Designing a minibinder against a staphylococcal tRNA methyltransferase

The target is tRNA (adenine(22)-N(1))-methyltransferase from Staphylococcus, an enzyme that methylates an adenine in transfer RNA.

Target sequence, possibly a single domain: TVCNYLVPGNLADIGSDHAYLPIYAIQHGLITHAIAAEVIKGPFEAATKNVSENQLNDVIDVRLGDGLSVLRQNASIHNITICGMGGPLIARILKEGRIHVTNGPRLILQSNIQTEVLRYTLRTLNYQNIEEVIMEEKGHIYEIVVAAHMGHQDHLDKKELKFGPKLLQNKNEIFYKKWR

Starting binder, 75 residues: SPSFLANPEERRDFARWLAVLVERLADDVRKYRREARDGGDPKLAAYAERLEHKSRFFEALARLVREEDRRLRAQ

Backbone model:
């Protein structure tokens, strides 16, 4: 799951949705500090209130901004989570925030559609897909891509880009349901 | 994955947290849809829609964790 793939250290949670994930991860000792990014003022204020009510203001920083722009120069980030977005939007966020991913934070990315676009972008950022999960709920397919930075660009062929290199190695019932 | 979810108690705690999270997100979706409608705010409407998809993802994850727990208990 998303929590199992976090490495110790600091987390940037993009589109954090009231900081629920950062709060859980800190309370369970999975990470030590977090930046929770929100792009809209209402949700930003709600996240700030939620963090305060959990007494985590000293370790969770809620920031208003678009994508990875909320990370400042010299940010020490070990994990980036992006959940609940389409593949193209996640890809845009990573490309625009390239300076923050060249230092090699772990990426845990939950894609709703067009995950092939995301897989392609990860190659250009020198990330290797180390785990992929596919799930279904009420007829909708959800994918998770977990990626680790490497010193060079790996290669994925057309099949791997489309279907997922790790999903191809462990095809399950939901994988076949998606591609039937 | 190793570690955190290998422990049955931690697995069940996570599943419970996910269930609470899904309920909270559903409330947030309803709240932000109402606010977007009342204020004519298309950015907030789009946010609410993305939040609804995120809620469905966490619901799927909760099901996956519960199914994995059931499978491991049957061993």
């Amino acid at each position: 799951t998303v929590c199992n793939y976090l490495v110790p250290g600091n987390l940037a949670d993009i589109g954090s949705d009231h900081a629920y994930l950062p709060i859980y991860a800190i309370q369970h000792g999975l990470i030590t500090h977090a930046i929770a990014a929100e792009v809209i003022k209402g949700p930003f204020e709600a996240a700030t209130k939620n963090v305060s009510e959990n007494q985590l203001n000293d370790v969770i920083d809620v920031r208003l901004g678009d994508g990875l722009s909320v990370l400042r120069q010299n940010a020490s980030i070990h994990n980036i989570t992006i959940c609940g977005m389409g593949g193209p939007l996640i890809a845009r966020i990573l490309k625009e925030g390239r300076i923050h991913v060249t230092n090699g934070p772990r990426l845990i990315l939950q894609s709703n559609i067009q995950t092939e676009v995301l897989r392609y972008t990860l190659r250009t950022l020198n990330y290797q897909n180390i785990e992929e999960v596919i799930m279904e709920e009420k007829g909708h397919i959800y994918e998770i891509v977990v990626a680790a930075h490497m010193g060079h660009q790996d290669h994925l062929d057309k099949k791997e880009l489309k279907f997922g290199p790790k999903l191809l190695q462990n095809k399950n019932e939901i994988f076949y349901k998606k591609w039937r | 994955s190793p570690s955190f979810l290998a422990n049955p108690e931690e697995r069940r705690d996570f599943a419970r947290w996910l269930a609470v999270l899904v309920e909270r997100l559903a409330d947030d979706v309803r709240k932000y849809r109402r606010e977007a409608r009342d204020g004519g705010d298309p950015k907030l409407a789009a946010y609410a829609e993305r939040l609804e998809h995120k809620s469905r993802f966490f619901e799927a994850l909760a099901r996956l964790v519960r199914e994995e727990d059931r499978r491991l208990r049957a061993q």

The site has two sides. On one, the target's His18, Tyr20 and Tyr24 offer their rings to binder helix 2. On the other, binder helix 3 meets strands bearing the target's Met135, Glu137 and Tyr142. All structures and binding effects here come from computation, and none has been measured. Each round mutates the working design, meaning the best binder so far.

Round 1. Does the Pro2→Met/Leu61→Val variant bind more tightly than the starting design? Prediction: no, less tightly. Met2, in helix 1, only grazes the target's Asn4, where proline had no lasting contact. Val61, in helix 3, still meets the target's Thr1 and Met135, but being shorter than leucine it may fill that space less well. Neither mutation is tested alone, so the blame cannot be assigned. Both are dropped.

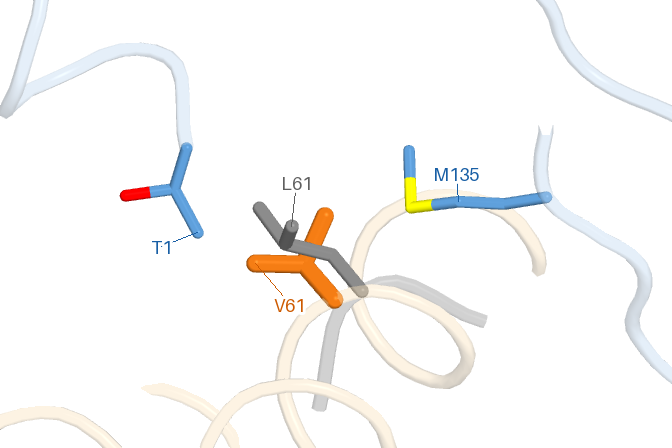
Leu61→Val beside target Thr1 and Met135, with the old side chain gray, the new one orange and target residues blue. Here and below, any dashes link polar atoms that lie close in one sampled model; the text goes by what most predictions agree on, which may be fewer bonds.

Round 2. True or false: the Leu21→Ala variant and the working design bind about equally? Prediction: false, the variant binds worse. Binder position 21, in helix 2, touches the target's Tyr20 either way, but a methyl group probably covers less of that ring. The hydrogen bond from binder Asp28 to the same tyrosine also disappears. Leucine stays.

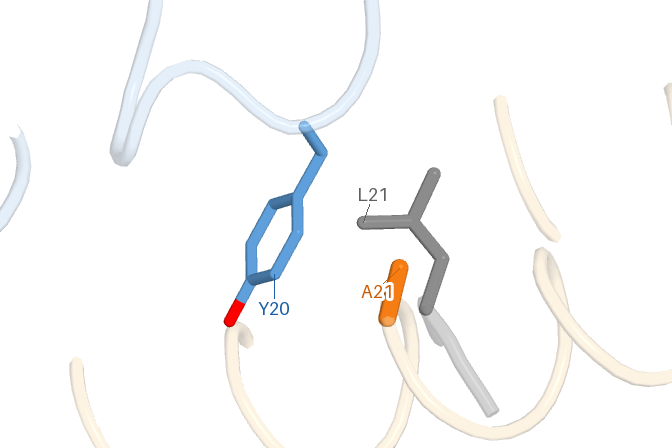
Leu21→Ala beside target Tyr20.

Round 3. For binding, is Glu59→Arg/Glu68→Leu an upgrade or a downgrade? Prediction: an upgrade. Glu59, in helix 3, forms a salt bridge with the target's Lys138 but sits close to the like-charged Glu137. Arginine pairs with that glutamate instead, and new hydrogen bonds join binder Asp13 and His53 to target Tyr24 and Tyr142, respectively. Position 68, further along the helix, makes no steady contact before or after, so the charge reversal is the likelier cause, though it is not isolated. Both mutations enter the working design.

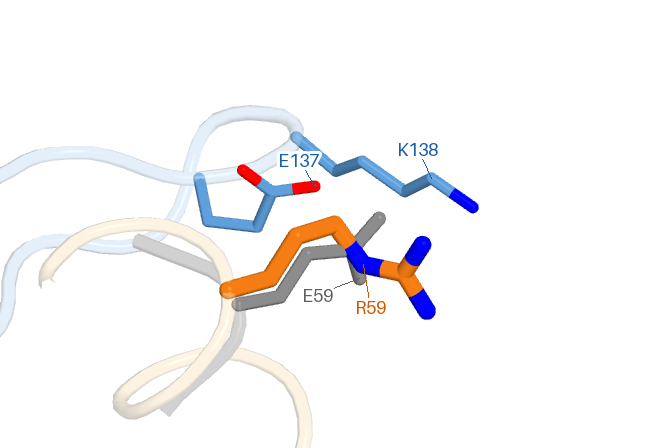
Glu59→Arg beside target Glu137 and Lys138.

Round 4. Does Ser1→Thr/His53→Phe weaken or strengthen the binder's grip? Prediction: it weakens it greatly. His53, in helix 3, lies against the target's His140 and Tyr142 and hydrogen-bonds to the latter. Phenylalanine has no ring nitrogen to make that bond, and only brushes the target's Asn112 and Tyr142. At the binder's tip, Thr1 loses the backbone hydrogen bond that serine made with target Asn4. Either loss could matter, and neither mutation is kept.

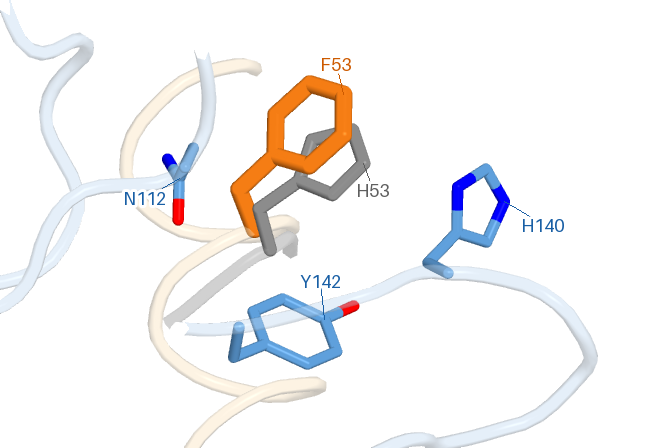
His53→Phe beside target Asn112, His140 and Tyr142.

Round 5. A quick check on Trp17→Phe: gain, loss or wash? Prediction: a wash. The smaller ring in helix 2 gives up the target's Leu21 but still reaches its Tyr20 and Tyr24, which seems to be enough. Binder Asp28 again loses its hydrogen bond to target Tyr20, suggesting that this loss alone does not explain round 2. Tryptophan stays.

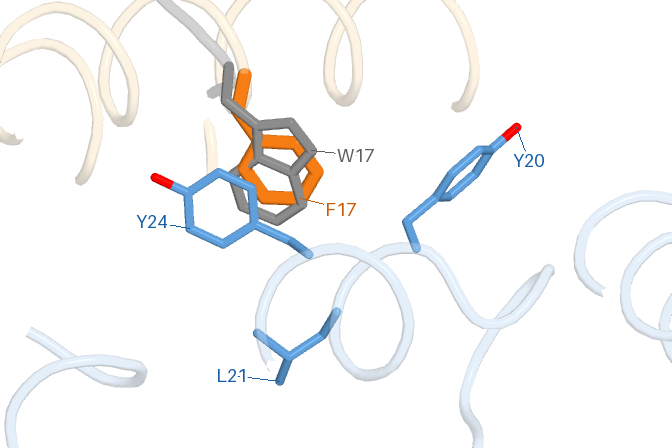
Trp17→Phe beside target Tyr20, Leu21 and Tyr24.

Round 6. Does the Phe4→Tyr variant bind more tightly than the working design? Prediction: no, about as tightly. Phe4, in helix 1, rests against the target's Tyr24 and Leu30, while the more polar tyrosine keeps only Leu30. Binder Asp13 also loses its hydrogen bond to target Tyr24. These contacts appear to have some slack, and the working design is unchanged.

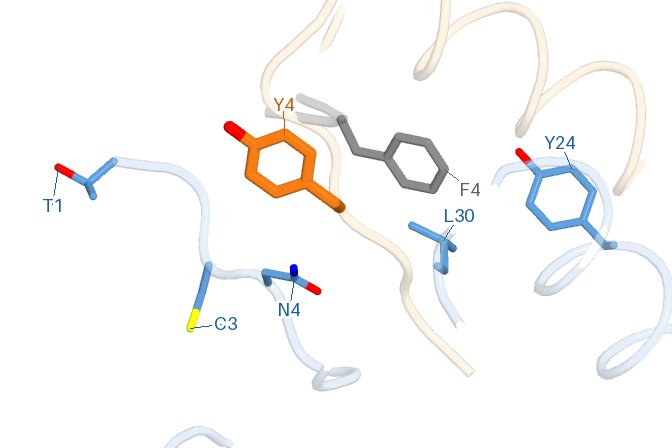
Phe4→Tyr among target Cys3, Asn4, Tyr24 and Leu30.

Round 7. Suppose we claim that Tyr47→Val leaves binding about the same: true or false? Prediction: true. In helix 3, valine keeps contact with the target's Ile40 but gives up tyrosine's contact with Pro43 and its hydrogen bond to Asp17. Neighbours may compensate, since binder Leu44 now meets that proline and binder Arg50 forms a salt bridge with that aspartate. With nothing gained, tyrosine stays.

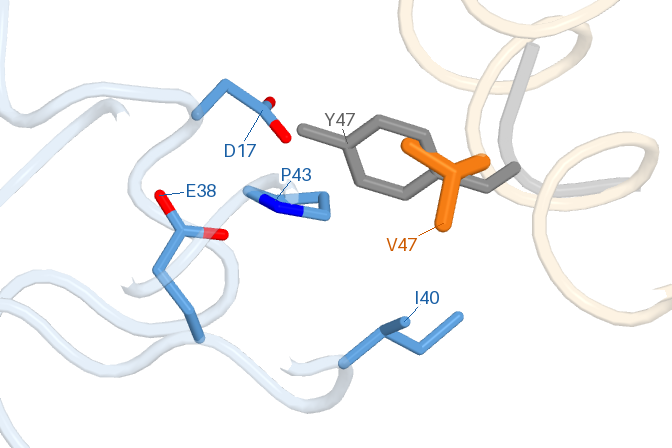
Tyr47→Val among target Asp17, Glu38, Ile40 and Pro43.

Round 8. Is Asp28→Trp an upgrade or a downgrade? Prediction: an upgrade. Asp28, in helix 2, hydrogen-bonds to the target's His18 and Tyr20. Tryptophan gives up the first bond and keeps the second, still lies against His18, and reaches the target's Ala46 as well. Its broad ring plausibly buries more surface while offering an NH for bonding. Although binder Tyr47 loses its bond to target Asp17, the mutation comes out ahead and joins the working design.

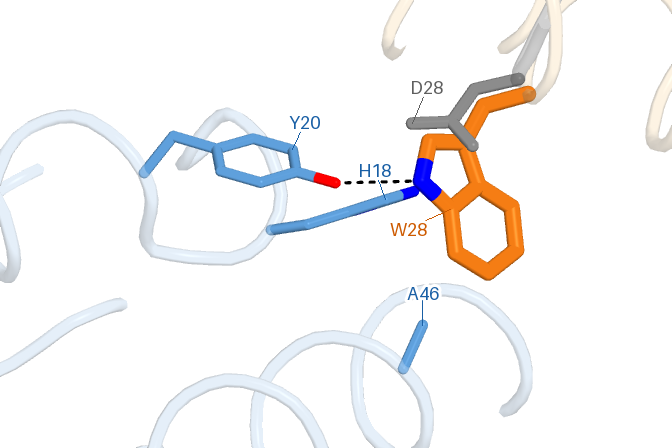
Asp28→Trp beside target His18, Tyr20 and Ala46.

Round 9. Would you expect Tyr32→Phe/His53→Leu to weaken or strengthen the grip? Prediction: it weakens it severely. Tyr32, in helix 2, hydrogen-bonds to the target's His18, and His53, in helix 3, to the target's Tyr142. Neither replacement can make such a bond, but the variant cannot be placed reliably on the target, so its contacts are unknown. Both large setbacks so far involve replacing His53, which casts suspicion there without isolating it. The pair is discarded.

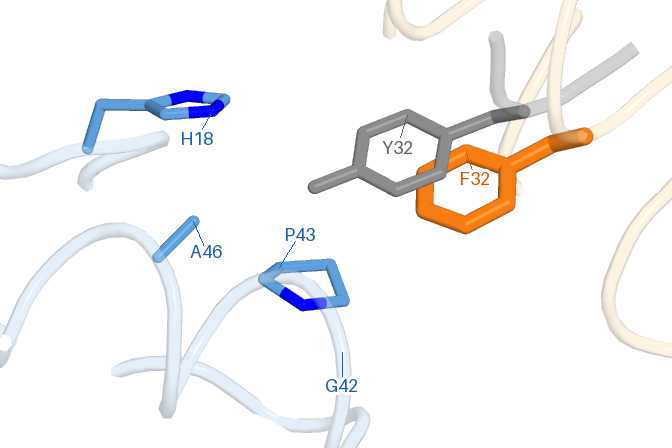
Tyr32→Phe with target His18, Gly42, Pro43 and Ala46.

Round 10. What about Arg24→Lys: gain, loss or wash? Prediction: a wash. Both side chains are long and positively charged, and both lean from helix 2 onto the target's Tyr20. That ring apparently has no special need for arginine's flat guanidinium group. The working design keeps Arg24.

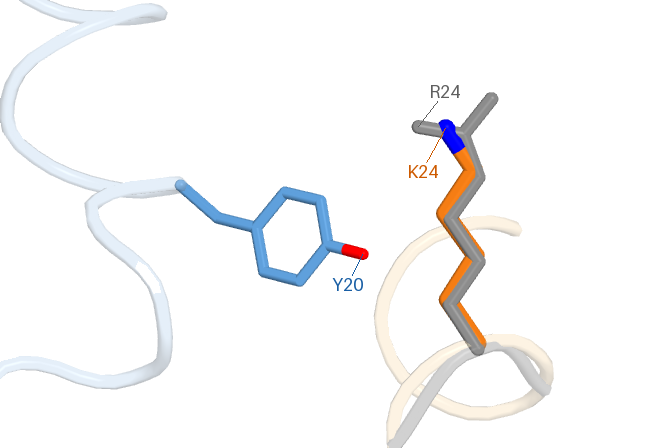
Arg24→Lys beside target Tyr20.

Round 11. With Trp28 now in the binder, does Trp17→Phe make it bind more tightly? Prediction: no, about as tightly. As in round 5, phenylalanine loses the target's Leu21 and holds on to its Tyr20 and Tyr24. Agreement in two backgrounds suggests that either aromatic ring serves at this spot in helix 2. Trp17 remains.

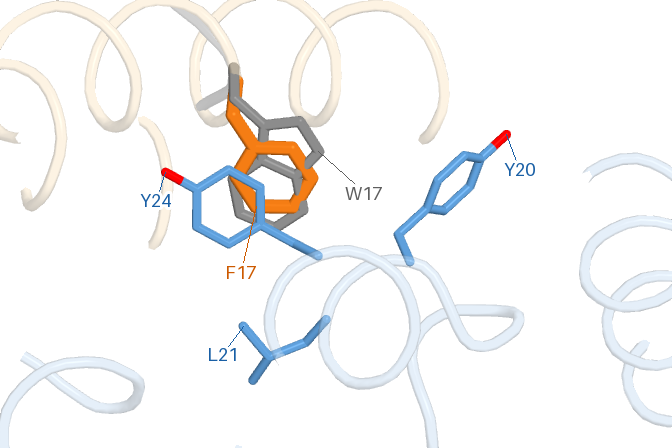
Trp17→Phe with target Tyr20, Leu21 and Tyr24.

Round 12. True or false: the present working design binds about equally with and without Leu21→Ala? Prediction: false, the variant binds worse. This time alanine loses touch with the target's Tyr20 altogether, and binder Lys54 slips away from target Cys83 and Gly84. Two setbacks from the same single mutation suggest that helix 2 needs leucine's bulk here, to cover the ring or to seat the binder. Leucine is retained.

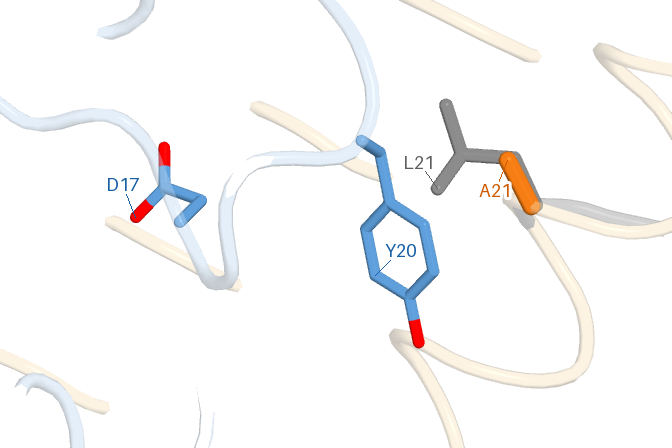
Leu21→Ala with target Asp17 and Tyr20.

Round 13. Is Tyr47→Phe/Arg59→Thr an upgrade or a downgrade? Prediction: neither, a sideways move. In helix 3, Phe47 keeps the contacts with the target's His18, Ile40 and Pro43 but lacks the hydroxyl that now bonds to its Glu38. Thr59 touches target Glu137 without arginine's salt bridge. Unless the two mutations offset each other, round 3 may owe more to removing a negative charge than to adding a positive one. Neither is adopted.

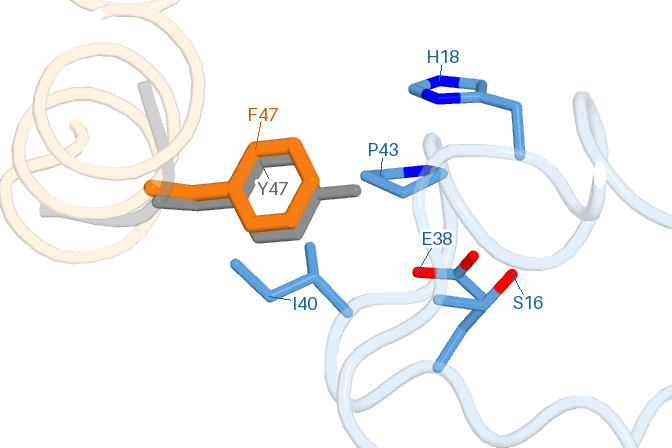
Tyr47→Phe among target His18, Glu38, Ile40 and Pro43.

Round 14. Can you say whether Glu10→Val/Arg56→Glu weakens or strengthens the grip? Prediction: neither, it is essentially unchanged. Glu10, in helix 2, only skims the target's Tyr24 and His28, so valine has little to lose. In helix 3, Glu56 preserves arginine's hydrogen bond to target His140 and adds one to Tyr142, perhaps offsetting the cost of an acid beside target Glu137. The working design stands.

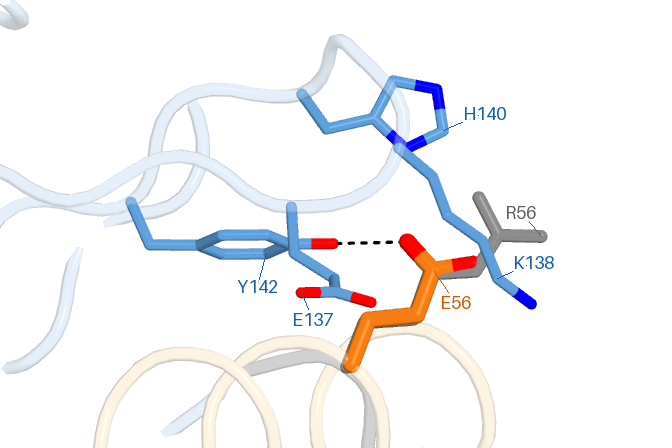
Arg56→Glu among target Glu137, Lys138, His140 and Tyr142.

Round 15. Take Tyr47→Met/Phe58→Leu: gain, loss or wash? Prediction: a loss. Both positions are in helix 3. Of tyrosine's partners on the target, Met47 keeps only Pro43, while Leu58 loses phenylalanine's faint contact with target Asp17. Binder Lys54 also loses its hydrogen bond to the backbone of target Gly15. Since position 47 tolerated valine in an earlier background, Phe58 may help hold the helices in place, but the two effects cannot be separated. Both mutations are dropped.

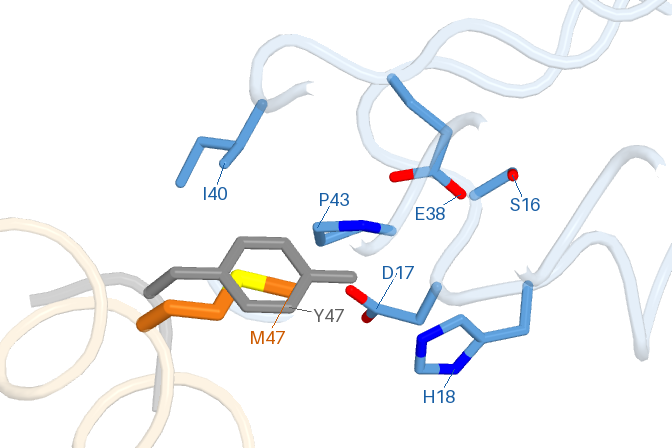
Tyr47→Met among target His18, Glu38, Ile40 and Pro43.

Round 16. Does the Ala60→Glu variant bind more tightly than the working design? Prediction: no, far less tightly. Ala60, in helix 3, sits against the target's Met135. Glutamate reaches its Glu136 and Glu137 too, putting an acid against two acids. Binder Arg63 loses both its salt bridge to target Glu137 and its hydrogen bond to the Glu136 backbone. Repulsion and crowding are the likely causes, and alanine stays.

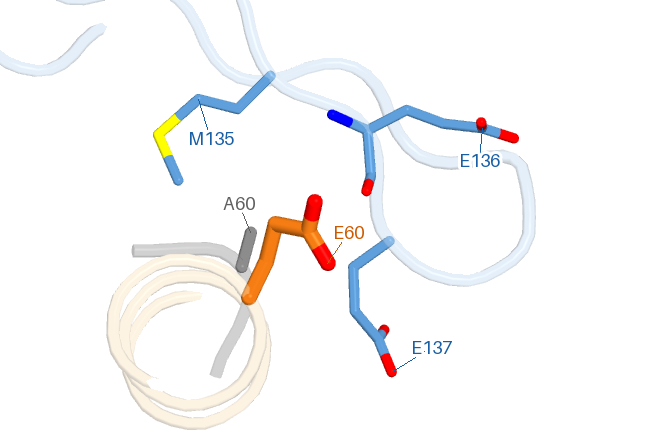
Ala60→Glu beside target Met135, Glu136 and Glu137.

Round 17. True or false: the Leu44→Ile variant and the working design bind about equally? Prediction: true. Leu44, in helix 3, covers the target's Ile40 and Pro43, whereas the differently branched isoleucine only just reaches the first. The lost contact seems to count for little, and leucine is kept.

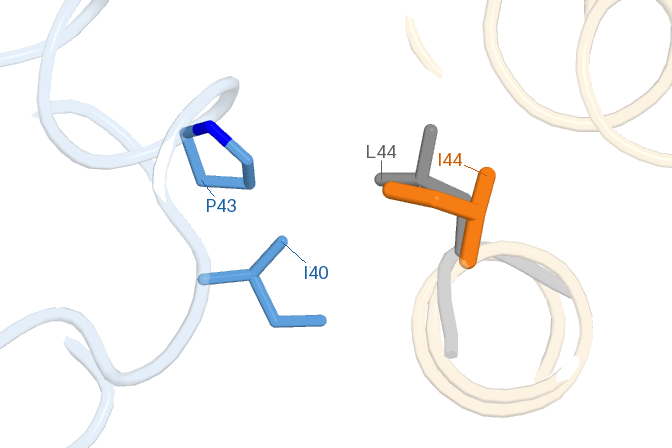
Leu44→Ile beside target Ile40 and Pro43.

The best design overall is the one from round 8, carrying Asp28→Trp/Glu59→Arg/Glu68→Leu. It is predicted to bind far better than the starting design, and its interface is modelled with confidence.

Final sequence: SPSFLANPEERRDFARWLAVLVERLADWVRKYRREARDGGDPKLAAYAERLEHKSRFFRALARLVRELDRRLRAQ

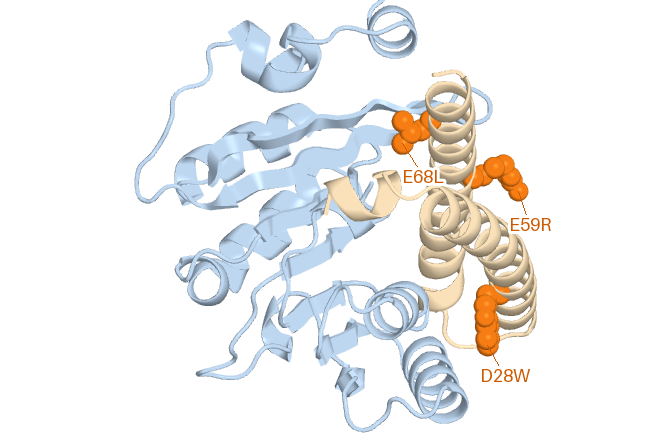
The whole final complex, with the target pale blue, the binder pale orange and the side chains that differ from the start as orange spheres.

So what does this target want from a binder? Along helix 2, the predictions favor generous cover for the target's rings: tryptophan at 28 against His18 and Tyr20, leucine rather than alanine at 21, tryptophan or phenylalanine at 17, and arginine or lysine at 24.

Along helix 3, they favor a small alanine at 60 against target Met135, with binder Arg63 free to pair with target Glu137, and probably a non-acidic residue at 59. Binder Lys54, Phe57 and Leu64 also carry the modelled interface, though no round tests them. Binder Tyr32 and His53, with their hydrogen bonds, look worth keeping, as do the hydrophobic Phe58 and Leu61, but that evidence comes only from paired mutations. Positions 4, 10, 44 and 56 accept the substitutions tried, and 47 accepts valine or phenylalanine.

Above all, the predictions favor avoiding glutamate at 60, alanine at 21 and, with less certainty, a purely hydrophobic replacement for His53.